# Mutating a minibinder against methylated-DNA--protein-cysteine methyltransferase

Target, methylated-DNA--protein-cysteine methyltransferase from Pseudomonadota: MTSYQLAKNLPTVTLVAHQGCLIALDWHTQKTHDLLAKLKVKVAVMNSVALSHSIDADAKVLVETITQLKEYQVGQRQVFDMPIAIATGTPFQQKVWQALRQIPYGQTISYAQLAKQVDSPKGFRAVAQANGRNPLSLIIPCHRVIASDGKLGGYTGGVEIKQTLLDIEQASYQR

Starting minibinder, 76 residues: MSEAARRARELVEALKKSGLEVEYIPPYGGDEEVSPEDADDDSPYVNGEPVSEEEFMRLLNRPGYAFVVAWDFNEN

Folding the sequences together gives this model.
Amino acid sequence: MTSYQLAKNLPTVTLVAHQGCLIALDWHTQKTHDLLAKLKVKVAVMNSVALSHSIDADAKVLVETITQLKEYQVGQRQVFDMPIAIATGTPFQQKVWQALRQIPYGQTISYAQLAKQVDSPKGFRAVAQANGRNPLSLIIPCHRVIASDGKLGGYTGGVEIKQTLLDIEQASYQR
Amino acid sequence: MSEAARRARELVEALKKSGLEVEYIPPYGGDEEVSPEDADDDSPYVNGEPVSEEEFMRLLNRPGYAFVVAWDFNEN
């Protein structure tokens, strides 16, 4: 098995847009289901081909997101600029997610460093739990937070996805 | 059926079971069982039935809805 080829392979992603913003990027469906059930909104689930024919503002956000994801996958994009909104989360969780957005492409920080940045320096477990509840995987870069010894730690959707994202970004971590 | 299509249909069913109002919007041209040569024109199909192009375009625009897509990175 070659790690280089695995770094290029990402699983199916589920994307949600609402009110002109991307509100979810989910490596699975459970976060998507739970978010939509909480919002109690009407839902249009679209095939990607049908999506490209829509003039709805939310469809356009999804098409733009797909374009940027393709560029990211091949190392041609380091910064995402589609409109996003954080539609869920406690004030503490949202504070953690905003701090995550400051971690540059290709760099990592520890859970302890993130906890300090959100003024909760003893709260590594709470910070890790907030990372796991991130509604916008990849876009809010929780994959860039690793253990202080350089090991990956956990990742919602599986550590293999986290490794692939860090490999795309050429980030340093203990394999 | 692609993994994205399978995921989308499973998500539709899960959301409906949770009581949400959910629509699945297929690709333009409808289901794969209708050849372009067999149609009088390139009419779109929804749930195996032809719809006008105007009606299909209206189905694509859902003000107030959350829009969801499942997408495979391996698609071109």

Every structure and every effect on binding described here comes from computation, not from experiment.

## The site

The binder pairs its strands with those of the target. Its first strand and the adjoining loop form backbone hydrogen bonds with target V43, V45 and N47. Its second strand pairs with target V13, L15 and A17 on one side and K42, A44 and M46 on the other.

Side chains fill in around this framework. The binder's first helix lies against target T12, T29, H33 and L36, and its second helix meets target H53 and S54. Binder V69, W71 and F73 cover a largely nonpolar target surface that includes V13, L15, L62 and L69.

Each design mutates the baseline, meaning the best binder so far. Mutated positions always belong to the binder.

## Design 1: N74S

N74S is expected to leave affinity about the same. Neither asparagine nor serine keeps a steady contact with the target from this loop position, so there seems little to gain or lose. The starting binder remains the baseline.

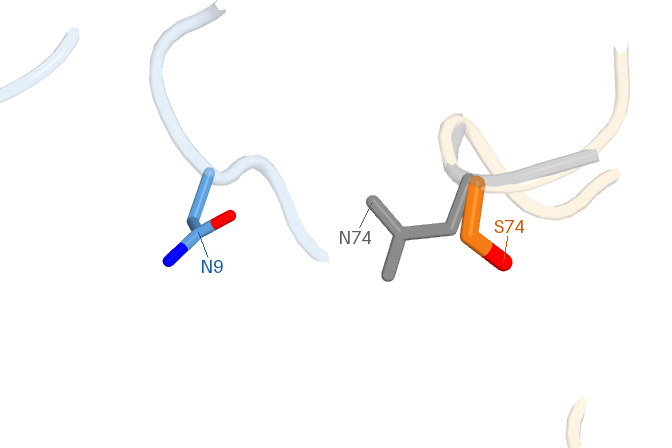
N74S near target N9, with the old side chain in gray, the new one in orange and the target in blue. The close-ups each come from a single predicted structure, whose polar contacts are dashed; the text counts only contacts that most of the models share.

## Design 2: F67R

F67R is predicted to strengthen binding. In the second strand, phenylalanine rests against target M46, D56, D58 and A59, which places a nonpolar ring beside two acidic residues. Arginine keeps these contacts and the backbone bond to target A17, and adds a salt bridge to D56.

The likely advantage is that arginine offers both a hydrocarbon stem for packing and a complementary charge. The gain comes even though binder L60 loses contact with target M46, and binder N61 and Y65 lose hydrogen bonds to target D56 and H18, respectively. F67R joins the baseline.

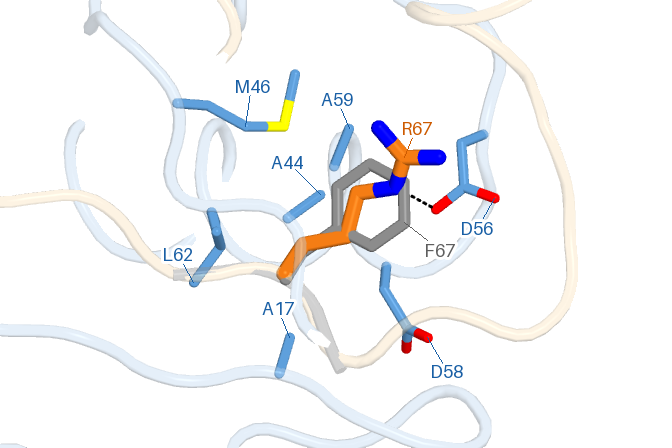
F67R among target A17, M46, D56, D58 and A59.

## Design 3: P26L, Y28P and Y65R

Together, the loop mutations P26L, Y28P and Y65R are expected to enhance affinity. Leucine 26 packs against target N47, which proline only grazes, while position 28 has no lasting contact in either form. Arginine 65 lies along target K42, V43 and A44 as tyrosine does, although it brings a positive charge near that of K42.

Binder P27, L60 and V69 gain contacts with target V49, M46 and N47, respectively. In exchange, binder I25 loses its backbone bond to target N47, and V69 leaves target S48. Better packing may explain the gain, but this design cannot assign it to one mutation. All three enter the baseline.

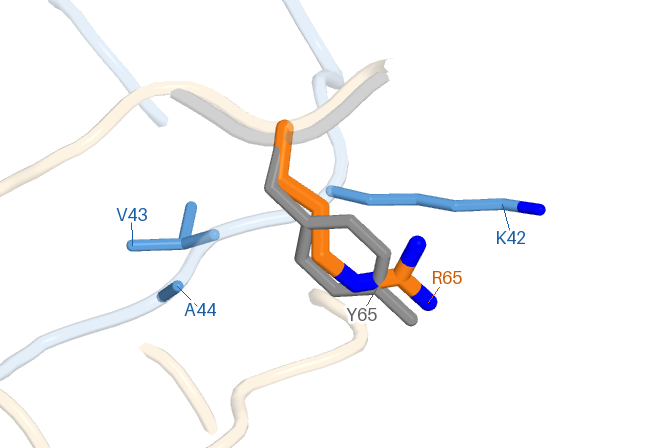
Y65R beside target K42, V43 and A44.

## Design 4: E23S

Predicted binding hardly changes with E23S. This first-strand residue holds target V43 and V45 through its backbone, and serine makes the same hydrogen bonds as glutamate. The baseline keeps E23.

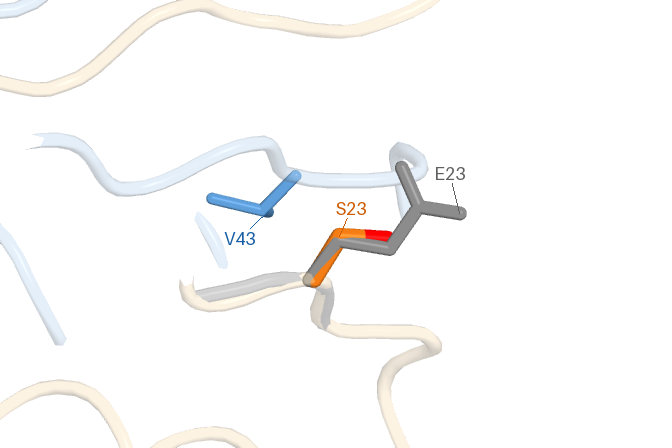
E23S with target V43.

## Design 5: L60V

L60V is expected neither to help nor to hurt. In the second helix, the shorter valine loses target A50 but still meets M46, H53 and S54. Binder F56 picks up target H53 while binder N61 leaves target I55, so small changes may cancel. Leucine stays.

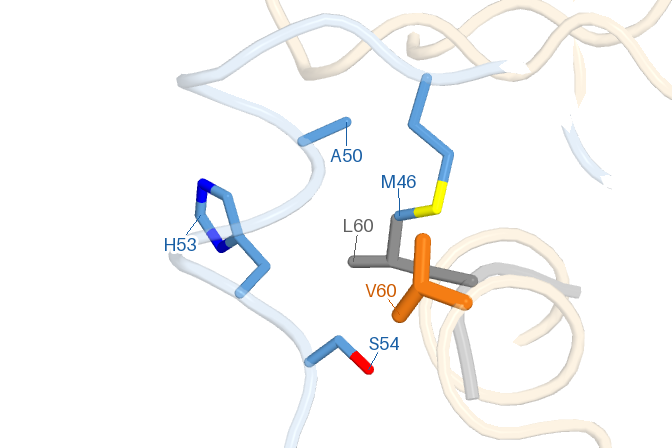
L60V among target M46, A50, H53 and S54.

## Design 6: G30E, E32P and L60V

Combining G30E, E32P and L60V leaves expected affinity near the baseline. Glutamate 30 reaches from its loop to hydrogen-bond with target N47, which glycine scarcely meets, but binder L26 loses its packing there. Position 32 stays unengaged, and valine 60 again gives up target A50. The new hydrogen bond brings no evident net benefit, and none of these mutations is kept.

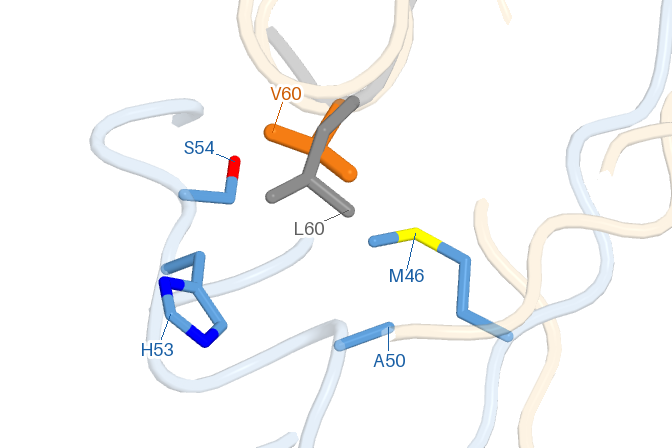
L60V in this combination, with target M46, A50, H53 and S54.

## Design 7: L20R, E21V and A66F

L20R, E21V and A66F together are predicted to weaken binding greatly. In the baseline, loop residues L20 and E21 rest on target L36 and A37 and on target K42, respectively. Binder A66 sits against target H18 within the paired second strand.

The mutant cannot be placed on the target reliably, so there are no new contacts to interpret. A charge at the nonpolar patch around position 20 could be costly, as could a bulky ring at 66, but both ideas are conjecture. The baseline stands.

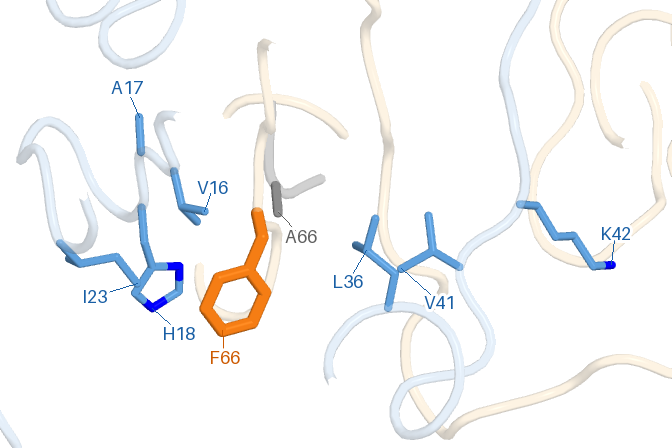
A66F with target V16, H18, L36, V41 and K42.

## Design 8: A8I, L11R and L20I

The set A8I, L11R and L20I is expected to reduce affinity sharply. Both isoleucines add packing, position 8 on target V45 and position 20 on target V43. However, leucine 11 in the first helix fits against target T29, T32 and H33, whereas arginine only brushes T14, T29 and H33. Binder R7 also loses target T29 and its hydrogen bonds to the backbone of target T12 and W27.

The helix may seat poorly with a charge at 11 or extra bulk at 8, though the three effects cannot be separated. The mutations are dropped.

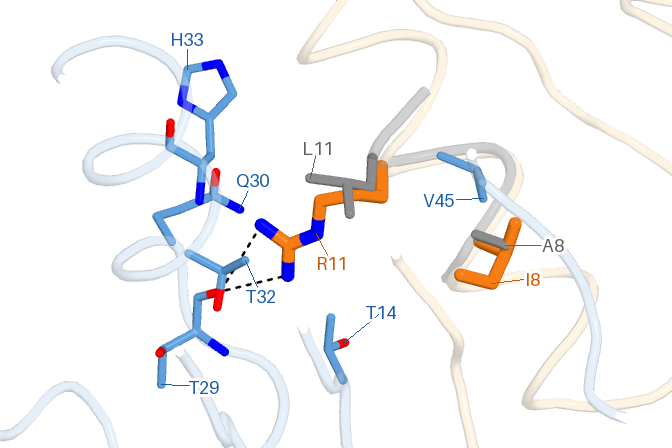
L11R and A8I with target T14, T29, T32, H33 and V45.

## Design 9: E21Q

E21Q has little predicted effect on binding. Glutamine preserves both the packing on target K42 and the backbone bond to target V43, which suggests that the negative charge contributes little despite the neighbouring lysine. The baseline retains glutamate.

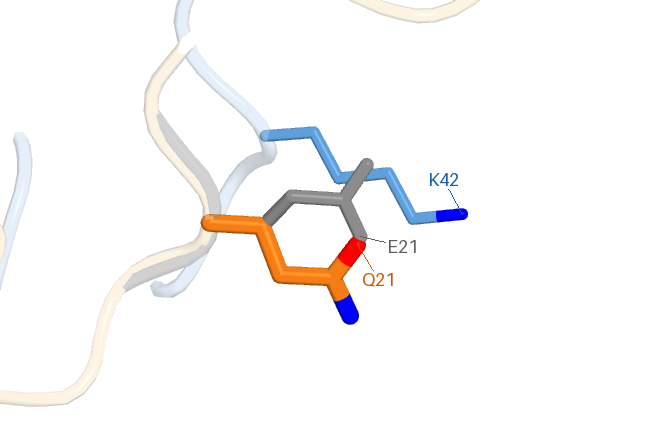
E21Q next to target K42.

## Design 10: R7Y, A70H and D72N

With R7Y, A70H and D72N, affinity is expected to hold steady. Tyrosine 7 still lies on target T12 and T29 but lacks arginine's hydrogen bonds to the target backbone. Histidine 70, in the second strand, turns a marginal contact with target T14 into packing and a hydrogen bond. Asparagine 72 keeps the loop's bond to target T12 and packs there too.

Binder E3 and A14 also gain hydrogen bonds, while binder I25 and F73 lose some packing. These exchanges may balance out, and the baseline is unchanged.

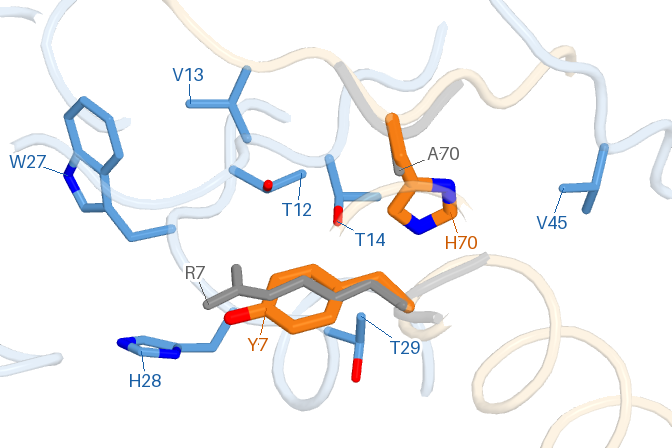
R7Y and A70H with target T12, T14, W27 and T29.

## Design 11: L11T, D72E and F73A

L11T, D72E and F73A are predicted to leave binding much as it is. Threonine 11 gives up target T29 and T32 and hydrogen-bonds to H33, while binder S18 loses its own bond to that histidine. Glutamate 72 loses the bond to target T12. Alanine 73 touches target N9 in place of the broad patch that phenylalanine covers: L10, V13, W27, L69 and Q73.

Binder L15 and L20 gain a little packing, but the contacts do not really explain why so much loss is tolerated. Nothing is carried forward.

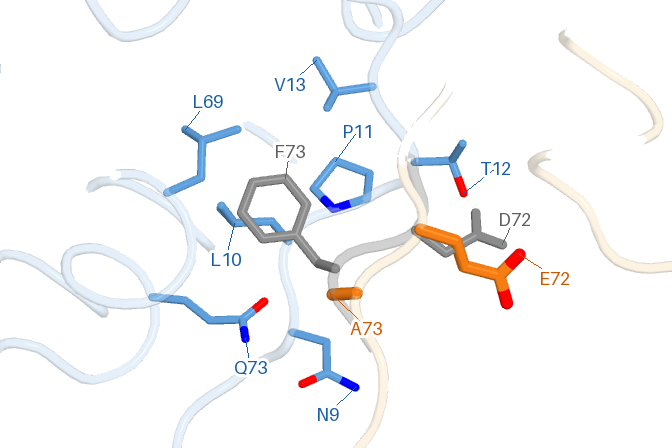
F73A and D72E with target N9, L10, T12, V13, L69 and Q73.

## Design 12: G30T

No clear change in affinity is expected from G30T. Threonine, like glycine, only skims target N47. Binder E33 gains a hydrogen bond to that residue, while packing shifts around binder I25, V69 and W71 with no apparent net effect. Glycine stays.

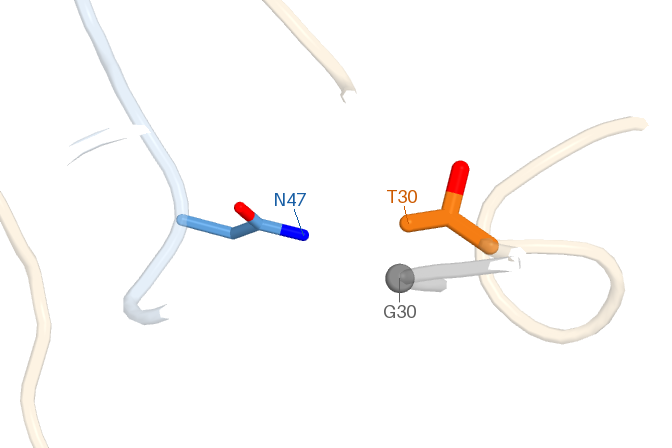
G30T near target N47.

## Design 13: R65Y

The reversion R65Y is predicted neither to strengthen nor to weaken binding. Tyrosine covers the same target residues, K42, V43 and A44, and removes the close approach of two positive charges. The gain in design 3 therefore probably owes more to P26L, Y28P or both than to Y65R. The baseline keeps R65.

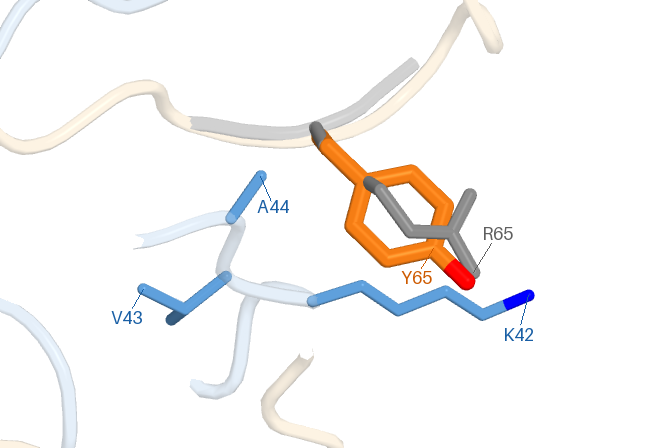
R65Y alongside target K42, V43 and A44.

## Design 14: R7H

R7H is expected to make little difference. Histidine maintains packing on target T12 and T29 but loses the hydrogen bonds to the backbone of T12 and W27. As with tyrosine here, those bonds appear dispensable, so their loss alone is unlikely to explain design 8. Arginine is retained.

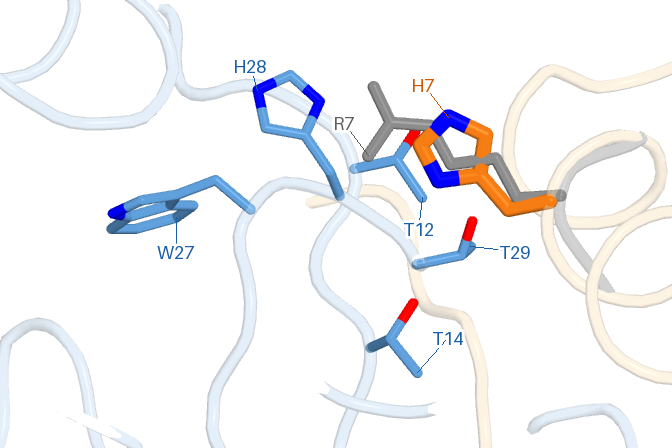
R7H with target T12, W27, H28 and T29.

## Design 15: F73M

Predicted affinity stays about level with F73M. Methionine, flexible and nonpolar, still reaches target L10, L69 and Q73, though it misses V13 and W27. Together with the alanine in design 11, this suggests that the ring is not essential. F73 remains in the baseline.

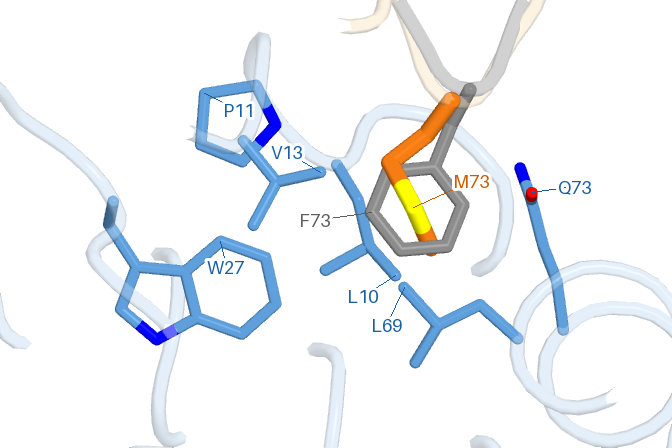
F73M among target L10, V13, W27, L69 and Q73.

## Design 16: L11F, S18K and D72N

Taken together, L11F, S18K and D72N are expected neither to help nor to hurt. Phenylalanine 11 extends leucine's contacts to target T14 and L36. Farther along the helix, lysine 18 trades serine's hydrogen bond to target H33 for packing on H33 and A37 and a salt bridge with target D34. Asparagine 72 again holds target T12.

The added contacts do not account for the flat result, although removing water from charged groups can cost as much as a salt bridge returns. The baseline stays as it is.

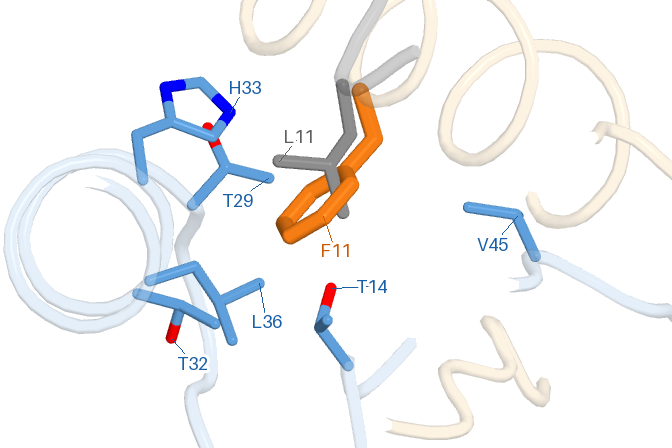
L11F with target T14, T29, T32, H33 and L36.

## Design 17: A8Y, A66Q and F73M

A8Y, A66Q and F73M are expected to hurt binding severely. Tyrosine 8 packs on target V45 and M46, where alanine only grazes V45. Glutamine 66 keeps the strand pairing, hydrogen-bonds to target H18 and reaches target L36 and V41. Methionine 73 loses target L69 but gains a backbone hydrogen bond to Q73. Elsewhere, binder L26, L60 and N61 each lose an interaction.

Since F73M alone is tolerated, suspicion falls on the two replaced alanines. Larger side chains there may strain the fit even as they add contacts, but neither is tested alone. The mutations are discarded.

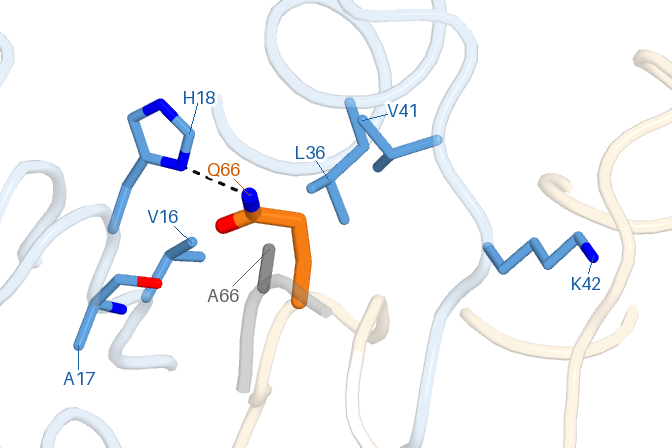
A66Q among target V16, H18, L36, V41 and K42.

## Design 18: L15T

L15T is predicted to leave binding essentially unchanged. Leucine in the first helix rests on target H33 and L36, whereas the smaller threonine meets target V43. A new hydrogen bond from the backbone of binder A14 to target H33 may offset the lost packing. The baseline keeps leucine.

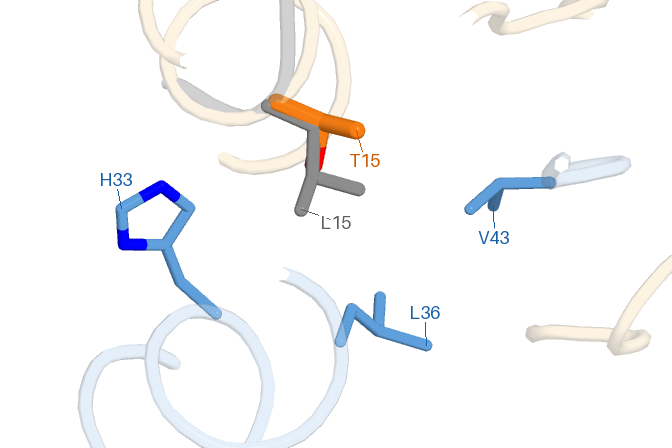
L15T with target H33, L36 and V43.

## The resulting binder

The best design overall is design 3, which carries P26L, Y28P, Y65R and F67R and is predicted to bind more strongly than the starting binder.

Final sequence: MSEAARRARELVEALKKSGLEVEYILPPGGDEEVSPEDADDDSPYVNGEPVSEEEFMRLLNRPGRARVVAWDFNEN

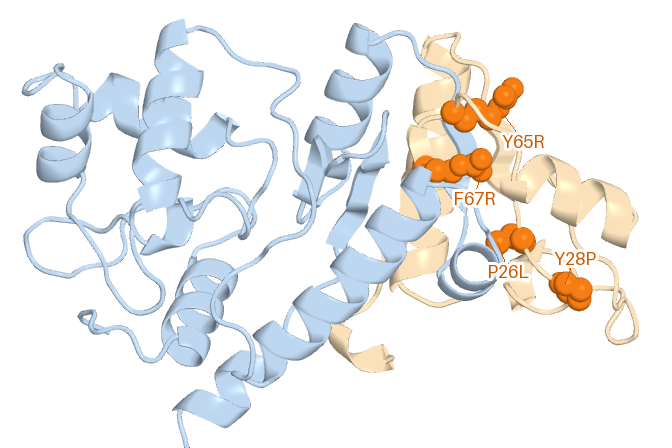
The whole final complex, with the target in pale blue, the binder in pale orange and the side chains that differ from the start as orange spheres.

## What this target wants from a binder

The predictions favor a binder that preserves backbone pairing through its positions 21, 23 and 25 and along its second strand, from 66 to 71. Nonpolar binder residues V12, V22, V68, V69 and W71 pack around this framework, although no mutation tests them.

The clearest side-chain preference is for arginine over phenylalanine at binder position 67, facing target D56 and D58. Leucine 26, against target N47, and proline 28 also appear favorable, with their separate contributions unresolved.

Binder positions 7, 21, 23, 30, 65, 72 and 74 accept substitution with little predicted effect, and positions 15, 60 and 73 tolerate smaller side chains. Extra hydrogen bonds or salt bridges do not reliably raise predicted affinity.

The predictions also favor keeping alanine at binder positions 8 and 66, an uncharged residue at 11 and leucine at 20. Every large predicted loss involves added bulk at 8 or 66, sometimes alongside arginine at 11 or 20. Those changes are best avoided, bearing in mind that the evidence against each comes only from combined mutations.